# Substitutions in a nanobody against a conserved Parvibaculaceae protein

The target was a conserved protein from Parvibaculaceae.

Target sequence: MILPADLPYLRWVLLKLLASQGGGYWAADGSLARGLDAIGFGASMAQVRAGLFWLADVSAAEIKTAGENVSARLTQAGLDVVEGRQLVPGIKKPLHLDLEE

Starting nanobody, numbered sequentially: EVQLVESGGGLVQPGGSLRLSCAASGYPFSNLYMGWYRQAPGKGREFVAAITTGGITAYADSVKGRFTISRDNSKNTVYLQMNSLRAEDTAVYYCAALSRDDASNVYWGQGTQVTVSS

Structure prediction before any mutation:
């Protein structure tokens, strides 16, 4: 679980994970949570879902359900954020986390 | 702390309709992501529907086209309109809330029973 002040960094890392799969694919919240654990960015399932909902509200990701999971897919707007072409208040690239990888 | 109270459950025949309500308190409702989950006997709790603070909705495939989630921020209430009910919709339905700003916990209501039976 991460601190509330780290939620803007979680949002960026979720977009990065979505981008790494290719923008046309849906990723389940459980798969995204495992991806976060793999890079040492441990967030709870509640935090992952809140991050996905947040990104949907600003059109950086689409959401849908698949079985019991909330799934997300990257939009062009979300790709622009990950690639540094656009800034969205509330999404922050975690420089120190990137250095630790 | 978020408190959630569900109402509107009951016994209904297949093909019938019910509307569930969930009143929320203890947190600014406009900053809560809201959802509905259900649990049938002997099964795990499953996602039914969610609505974001910005009004984006998501549904389980099994209920899409039959159920509609909505919210009324002036009444601090989320709704689940359930149409074309089937026996497999029989479950305890739980309201869930998740703070946009904190996201530390999912808050749960006590549940309301929906029974679809001839």
């Amino acid at each position: 679980m991460i601190l509330p002040a780290d939620l803007p960094y979680l949002r960026w890392v979720l977009l990065k994970l979505l981008a790494s799969q290719g923008g046309g694919y849906w990723a389940a919240d459980g798969s995204l949570a495992r991806g976060l654990d793999a890079i040492g960015f441990g967030a709870s399932m509640a935090q992952v879902r809140a991050g996905l909902f947040w990104l949907a509200d600003v059109s950086a990701a689409e959401i849908k359900t698949a079985g019991e999971n909330v799934s997300a897919r990257l939009t062009q707007a979300g790709l622009d954020v990950v690639e540094g072409r656009q800034l969205v208040p509330g999404i922050k690239k975690p420089l120190h986390l990137d250095l630790e990888e | 702390e978020v408190q959630l109270v569900e109402s509107g459950g009951g016994l209904v025949q297949p093909g019938g309709s019910l509307r569930l309500s969930c009143a929320a308190s203890g947190y600014p409702f406009s900053n809560l992501y809201m959802g509905w989950y259900r649990q049938a006997p002997g099964k795990g709790r499953e996602f039914v529907a969610a609505i974001t603070t910005g009004g984006i909705t998501a549904y389980a495939d099994s209920v899409k086209g039959r159920f509609t989630i909505s919210r009324d921020n002036s009444k601090n209430t989320v709704y689940l309109q359930m149409n074309s009910l089937r026996a497999e919709d029989t479950a305890v339905y739980y309201c869930a809330a998740l703070s946009r700003d904190d996201a530390s916990n999912v808050y749960w209501g006590q549940g309301t029973q929906v029974t679809v039976s001839s």

All structures and binding outcomes described here were computed, and none was confirmed by experiment.

## Round 1

In the variant combining Ala58 to Ile, Ser104 to Asp and Val106 to Phe, predicted recognition of the target was far better than in the starting design. In the binder's CDR2, Ala58 had only grazed target Ile63 and Thr65, whereas isoleucine packed against both and reached Phe53 and Lys64. In CDR3, Asp104 settled against target Met1, and position 106 exchanged a faint contact with target Ala46 for one with Arg49. Fuller hydrophobic packing at position 58 was a plausible contributor, though it was not isolated. All three substitutions were carried forward.

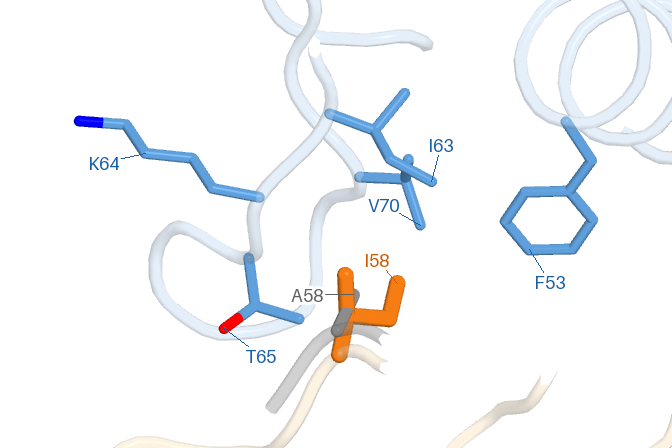
Ala58 to Ile, with the old side chain in gray, the new one in orange, and target Phe53, Ile63, Lys64 and Thr65 in blue. Only one of the repeated predictions is pictured each time, with dashes for its possible hydrogen bonds; the text counts only contacts that most of the models share.

## Round 2

When Thr52 to Ile was introduced, the modelled complex was much weaker, and the substitution was discarded. Binder Thr52 had rested on target Phe53 and hydrogen-bonded to Asp57. The variant could not be placed reliably on the target. Isoleucine is branched like threonine but larger and without a hydroxyl, so it probably lost the bond and crowded the carboxylate.

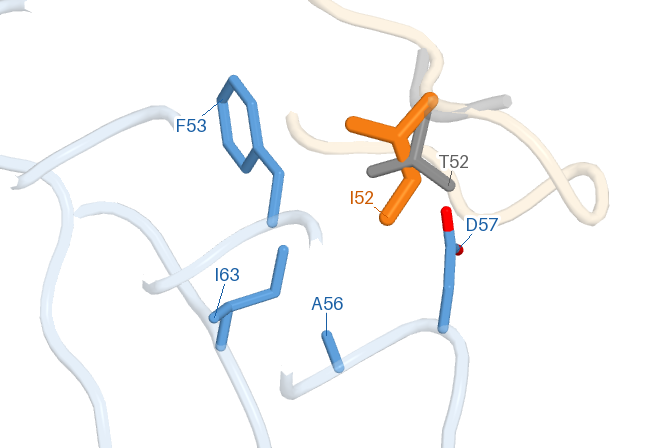
Thr52 to Ile, overlaid on the earlier pose beside target Phe53 and Asp57.

## Round 3

The binder bearing Ile56 to Leu was predicted to outperform the best design so far. Isoleucine had lain against target Ala56 and Ile63, and leucine retained only Ala56. However, new packing appeared elsewhere: binder Phe47 with target Glu68, binder Thr52 with target Asp57, and binder Phe106 with target Met45. Moving the side-chain branch away from the backbone may have let the whole nanobody seat better. Leu56 was kept.

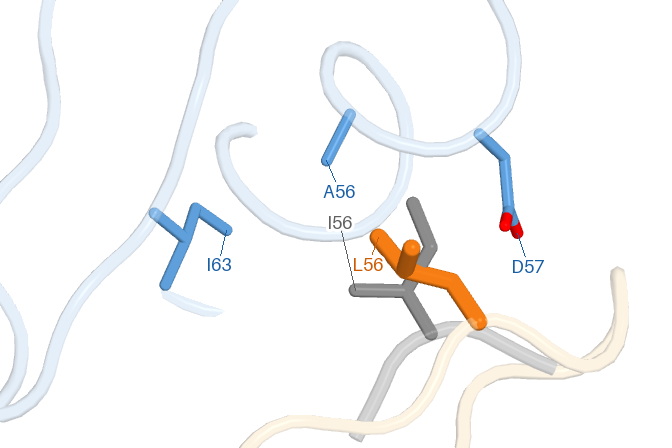
Ile56 to Leu, with target Ala56, Asp57 and Ile63.

## Round 4

Once the binder took on Gly54 to Ala, Gly55 to His and Arg100 to Ile, its predicted engagement was severely impaired, and none was retained. The backbone of binder Gly54 had hydrogen-bonded to target Asp57, which Gly55 just brushed, while binder Arg100 lay against target Trp54. No dependable model emerged. Replacing the glycines may have strained the loop, or isoleucine may have fallen short of the tryptophan.

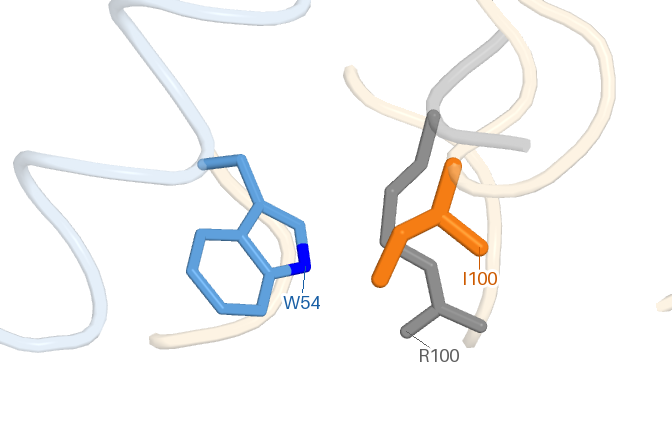
Arg100 to Ile, with target Trp54.

## Round 5

There was reason to expect that Gly55 to Lys, Leu98 to Trp and Asp104 to His together made binding much weaker. Binder Leu98 had fitted among target Ala46, Arg49, Ala50 and Phe53. Tryptophan held only Ala50 and Phe53, suggesting that its rigid ring suited this helical surface poorly. Binder Lys55 remained peripheral. A backbone hydrogen bond from His104 to target Ser44 and new packing of binder Ala103 against target Ala46 did not compensate, and the set was dropped.

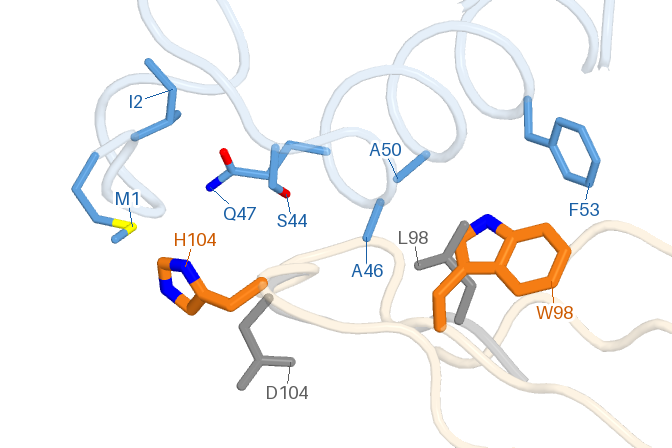
Leu98 to Trp and Asp104 to His, with target Met1, Ser44, Ala46, Ala50 and Phe53.

## Round 6

In the variant with Tyr33 to Ile, Tyr59 to Leu and Ala103 to Asn, computed recognition was far poorer, and it was rejected. Binder Tyr33, in CDR1, had covered target Ala50 and Phe53 while hydrogen-bonding to the Trp54 backbone, a double role unavailable to isoleucine. Binder Tyr59 had skimmed target Thr65, and binder Ala103 had abutted target Gln47. The variant's placement was uncertain, and the individual effects could not be separated.

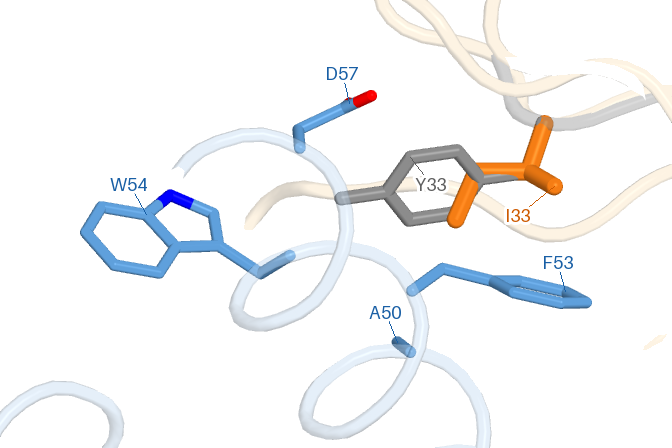
Tyr33 to Ile, superimposed on the earlier pose with target Ala50, Phe53 and Trp54.

## Round 7

When Thr52 to Phe, Gly54 to His and Arg100 to Phe were introduced, the complex was predicted to be much weaker. Binder Thr52 and Gly54 had both hydrogen-bonded to target Asp57, and binder Arg100 had leaned on target Trp54. Rings at positions 52 and 54 plausibly overfilled the space around the aspartate, although no trustworthy structure showed this. The best design so far stood.

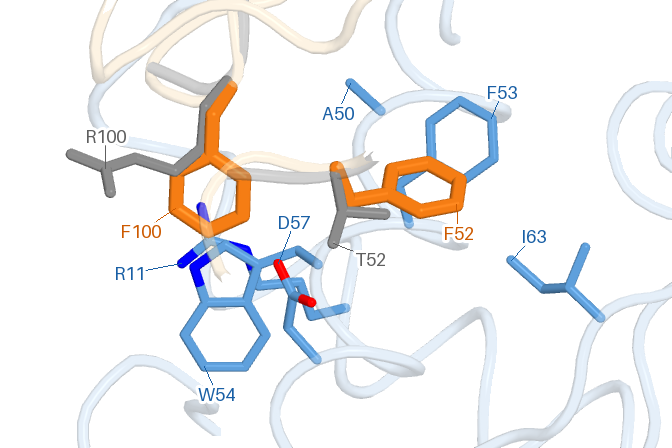
Thr52 to Phe and Arg100 to Phe, overlaid on the earlier pose with target Phe53, Trp54 and Asp57.

## Round 8

The binder bearing Thr52 to Pro fell far below the best design so far in the predictions and was set aside. Threonine had packed against target Phe53 and Asp57, bonding to the latter, whereas the variant had no well-defined binding position. Proline lacks both a hydroxyl and a backbone amide hydrogen, and it restricts loop shape, so small size alone appeared insufficient here.

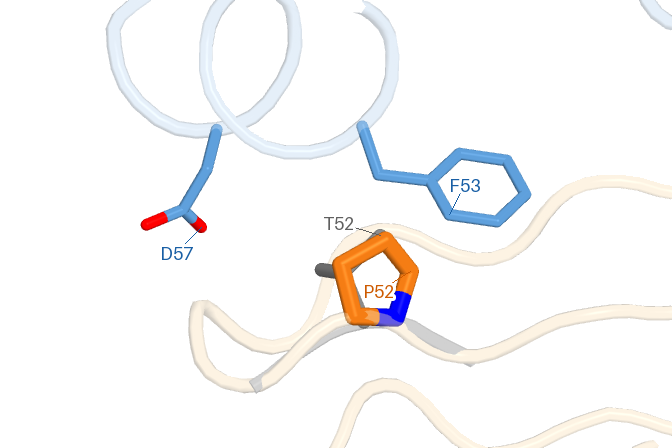
Thr52 to Pro, with target Phe53 and Asp57.

## Round 9

When the binder took on Ile58 to His, its expected engagement was greatly impaired, so isoleucine stayed. Histidine still met target Phe53 and Ile63, but binder Phe106 lost its packing against target Met45. A flat, polar ring was probably a poor substitute for an aliphatic group on this hydrophobic patch: touching the same residues did not make the two side chains equivalent.

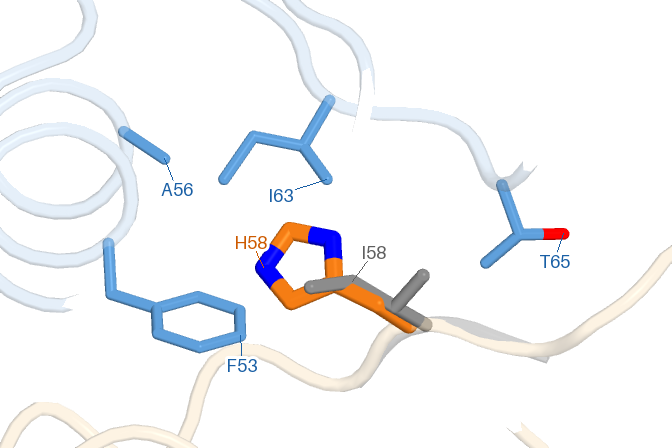
Ile58 to His, with target Phe53, Ile63 and Thr65.

## Round 10

There were grounds to expect that Leu56 to Arg, Asp104 to Ser and Phe106 to Val made binding far weaker. Binder Arg56 preserved the packing against target Ala56 and added hydrogen bonds to that residue's backbone and to target Ser59. The other substitutions restored starting residues: Ser104 only grazed target Met1, and Val106 surrendered phenylalanine's packing against target Met45, Ala46 and Arg49. Binder Tyr37 also lost its bond to target Arg49, and binder Phe47 its packing with target Glu68. These losses apparently outweighed the new bonds, and nothing was kept.

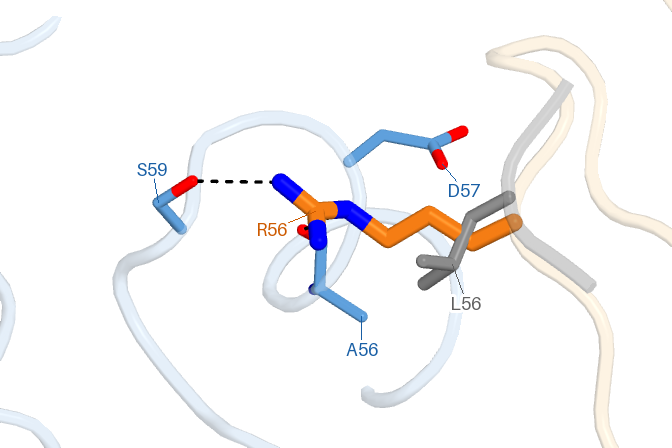
Leu56 to Arg, with target Ala56, Asp57 and Ser59.

## Round 11

In the Thr53 to Lys variant, predicted recognition was much poorer, and threonine was retained. Binder Thr53 had touched target Asp57 only lightly in the best design so far, though it hydrogen-bonded there in the starting model. Lysine might seem a natural partner for aspartate, yet the variant yielded no reliable complex. The contacts did not explain so large a loss.

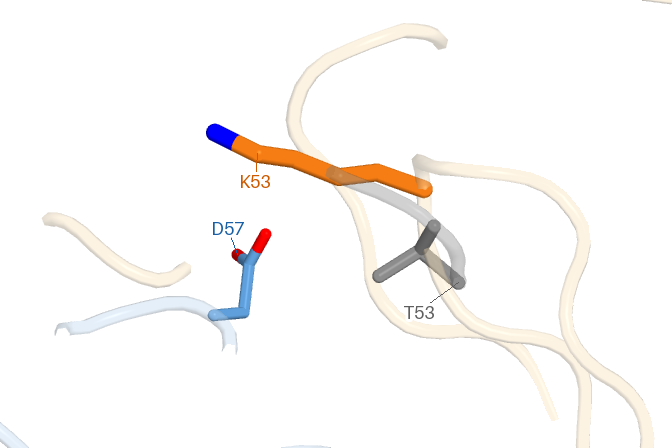
Thr53 to Lys, with target Asp57.

## Round 12

When Tyr33 to Val, Thr53 to Tyr and Ala103 to Gln were introduced, the computed complex was far weaker, and the variant was discarded. Its geometry was unresolved, but valine was unlikely to reproduce tyrosine's hold on target Ala50, Phe53 and the Trp54 backbone. The larger residues at binder positions 53 and 103 may also have crowded target Asp57 and Gln47, respectively.

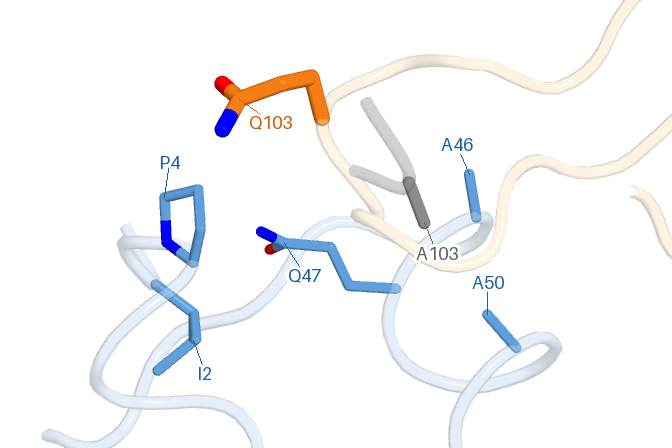
Ala103 to Gln, with target Ala46, Gln47 and Ala50.

## Round 13

The binder bearing Gly54 to Phe, Tyr59 to Phe and Arg100 to Asn was predicted to underperform the best design so far by a wide margin. It could not be positioned with confidence and was dropped. Binder Tyr59 had scarcely reached target Thr65, so likelier causes were disruption of the Gly54 bond to target Asp57 or loss of arginine's long contact surface against target Trp54.

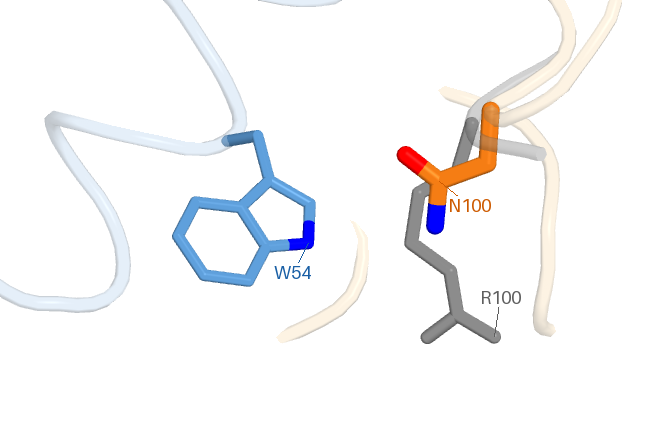
Arg100 to Asn, superimposed on the earlier pose beside target Trp54.

## Round 14

Once the binder took on Tyr33 to Glu, Leu56 to Asn and Asp104 to His, its modelled engagement was sharply reduced, and none was adopted. The new contacts could not be established. Glutamate replaced an aromatic ring with a charge beside target Ala50 and Phe53, and asparagine offered target Ala56 a polar partner, both plausibly costly. Binder Asp104 had made only glancing contacts.

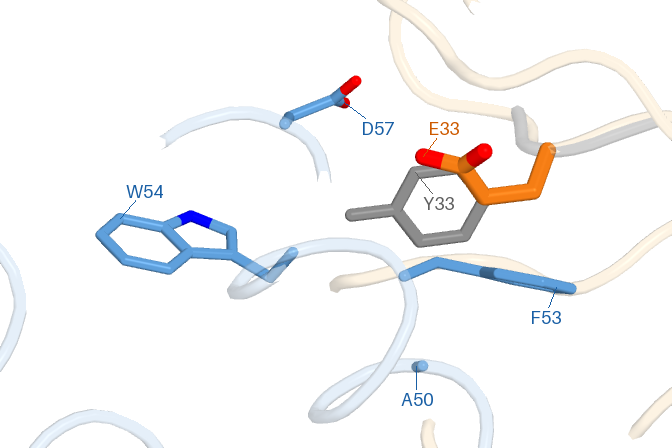
Tyr33 to Glu, overlaid on the earlier pose with target Ala50, Phe53, Trp54 and Asp57.

## Round 15

There was reason to expect that Tyr33 to Ser, Gly54 to Arg and Ile58 to Leu weakened binding greatly, and the set was rejected. No convincing arrangement was found. Serine removed the ring that had covered target Ala50 and Phe53, and arginine may have distorted the loop at target Asp57. Whether leucine alone could serve against target Phe53 and Ile63 remained unknown.

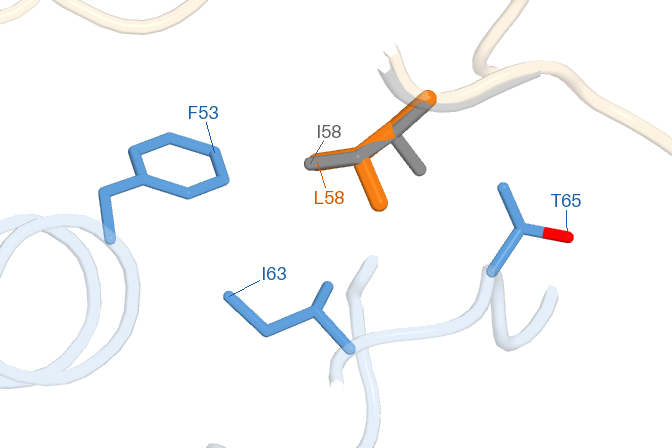
Ile58 to Leu, laid over the earlier pose with target Phe53, Ile63 and Thr65.

## Round 16

In the variant carrying Gly54 to Tyr, Arg100 to Pro and Asp104 to Trp, predicted recognition was far poorer, leaving the best design so far unchanged. The substitutions put at risk both the backbone bond to target Asp57 and the packing against target Trp54, while adding bulk near target Met1, Ser44 and Ala46. Without a dependable structure, no single cause could be identified.

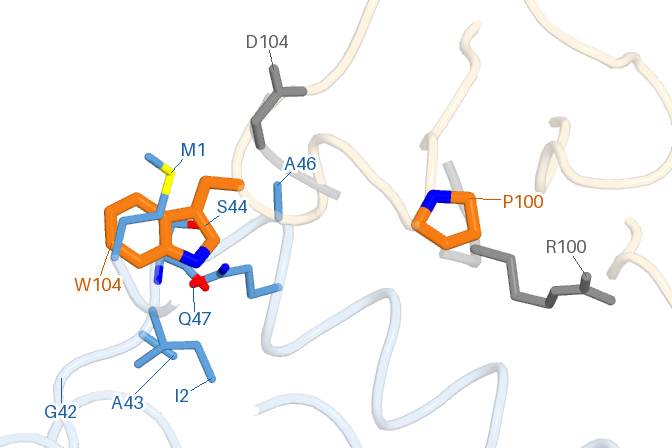
Asp104 to Trp and Arg100 to Pro, overlaid on the earlier pose with target Met1, Ser44, Ala46 and Gln47.

## Round 17

When Arg100 to Pro, Asp104 to Arg and Phe106 to Glu were introduced, the predicted complex was much weaker, and all were discarded. Binder Pro100 merely brushed target Leu7, Arg11 and Trp54, and binder Arg104 found no consistent partner. Glu106 replaced packing against target Met45, Ala46 and Arg49 with a faint touch on Ala46. Binder Tyr33 gained packing with target Trp54, but binder Phe47 and Thr52 lost theirs with target Glu68 and Phe53, respectively. The disturbance thus seemed to spread beyond CDR3.

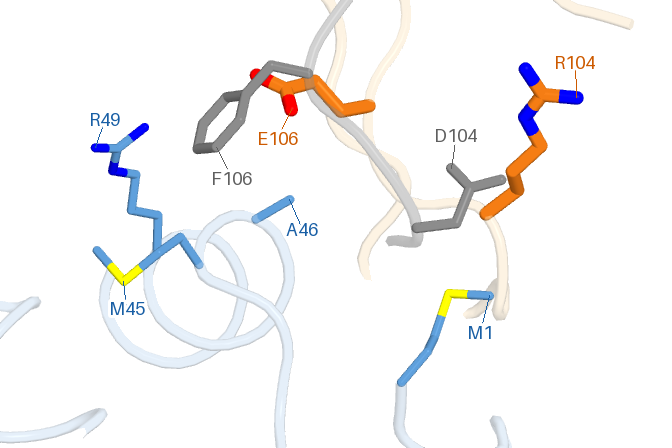
Phe106 to Glu and Asp104 to Arg, with target Met1, Met45, Ala46 and Arg49.

## Round 18

The binder bearing Ser99 to Lys, Ala103 to Pro and Phe106 to Gln outperformed the best design so far in the predictions. Alanine had packed only against target Gln47, whereas proline also reached target Leu7 and Ala50, and its backbone hydrogen-bonded to Gln47. Its ring may have steadied CDR3 as well. Binder Gln106 traded aromatic packing for a hydrogen bond to target Arg49, while Lys99, like serine, hardly met target Ala50. Credit could not be divided, and all three were carried forward.

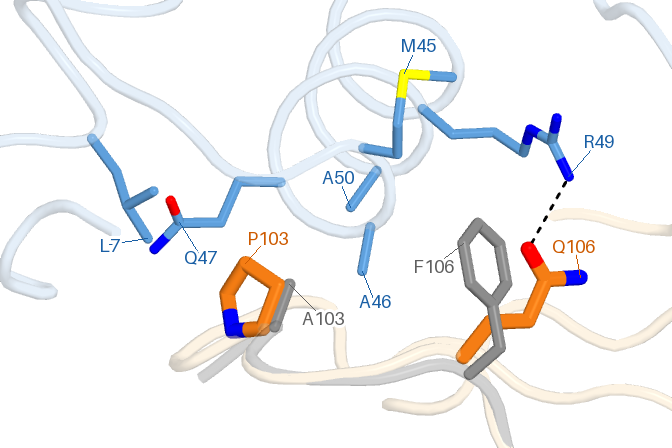
Ala103 to Pro and Phe106 to Gln, with target Leu7, Gln47, Arg49 and Ala50.

## Round 19

When the binder took on Thr52 to Ile, Arg100 to Thr and Asp101 to Pro, its expected engagement was severely impaired, and the variant was rejected. No reliable complex emerged. Isoleucine, unable to copy threonine's bond to target Asp57, had been damaging alone in round 2 and may have sufficed here. Shortening binder Arg100 beside target Trp54 could have added to the loss, whereas binder Asp101 had only skirted target Pro4 and Leu7.

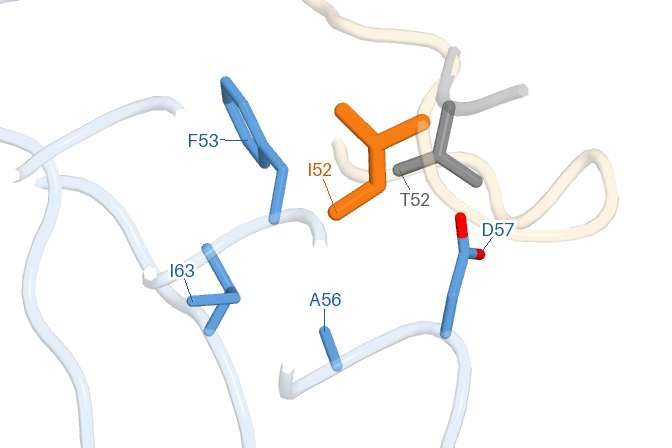
Thr52 to Ile, superimposed on the earlier pose with target Phe53, Ala56, Asp57 and Ile63.

## The resulting design

The best design overall came from round 18 and was predicted to bind far better than the start. It carried Ile56 to Leu, Ala58 to Ile, Ser99 to Lys, Ala103 to Pro, Ser104 to Asp and Val106 to Gln.

Final sequence: EVQLVESGGGLVQPGGSLRLSCAASGYPFSNLYMGWYRQAPGKGREFVAAITTGGLTIYADSVKGRFTISRDNSKNTVYLQMNSLRAEDTAVYYCAALKRDDPDNQYWGQGTQVTVSS

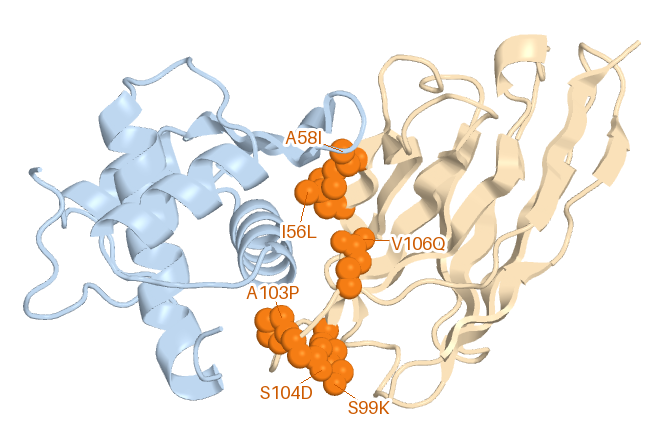
The final complex, with the target in pale blue, the binder in pale orange and side chains that differ from the start as orange spheres.

## What the predictions favored

The predictions favored hydrophobic cover for the target helix around Ala50 and Phe53. Binder Tyr33 supplied a ring and a hydrogen bond, Leu98 fitted along the helix, and Ile58 bridged target Phe53 and the strand residue Ile63, where histidine fared far worse. At binder position 56, leucine was preferred to isoleucine.

Target Asp57 was best served by small hydrogen-bonding partners: binder Thr52, Thr53 and the Gly54 backbone. Single substitutions supported keeping both threonines. Every variant that replaced binder Tyr33, Gly54 or Arg100, the partner of target Trp54, also fared much worse, although always alongside other changes.

In CDR3, the favored combination placed a compact proline at 103 against target Leu7, Gln47 and Ala50, aspartate at 104 against target Met1, and a neutral amide at 106 beside target Arg49. The binder's framework contributed too, with Tyr37 bonding to target Arg49 and Phe47 resting on target Thr65 and Val70.

The predictions argued against crowding target Asp57, even with an opposite charge, against placing more polar groups on the patch around target Phe53, and against gaining local hydrogen bonds at the expense of contacts across the wider interface.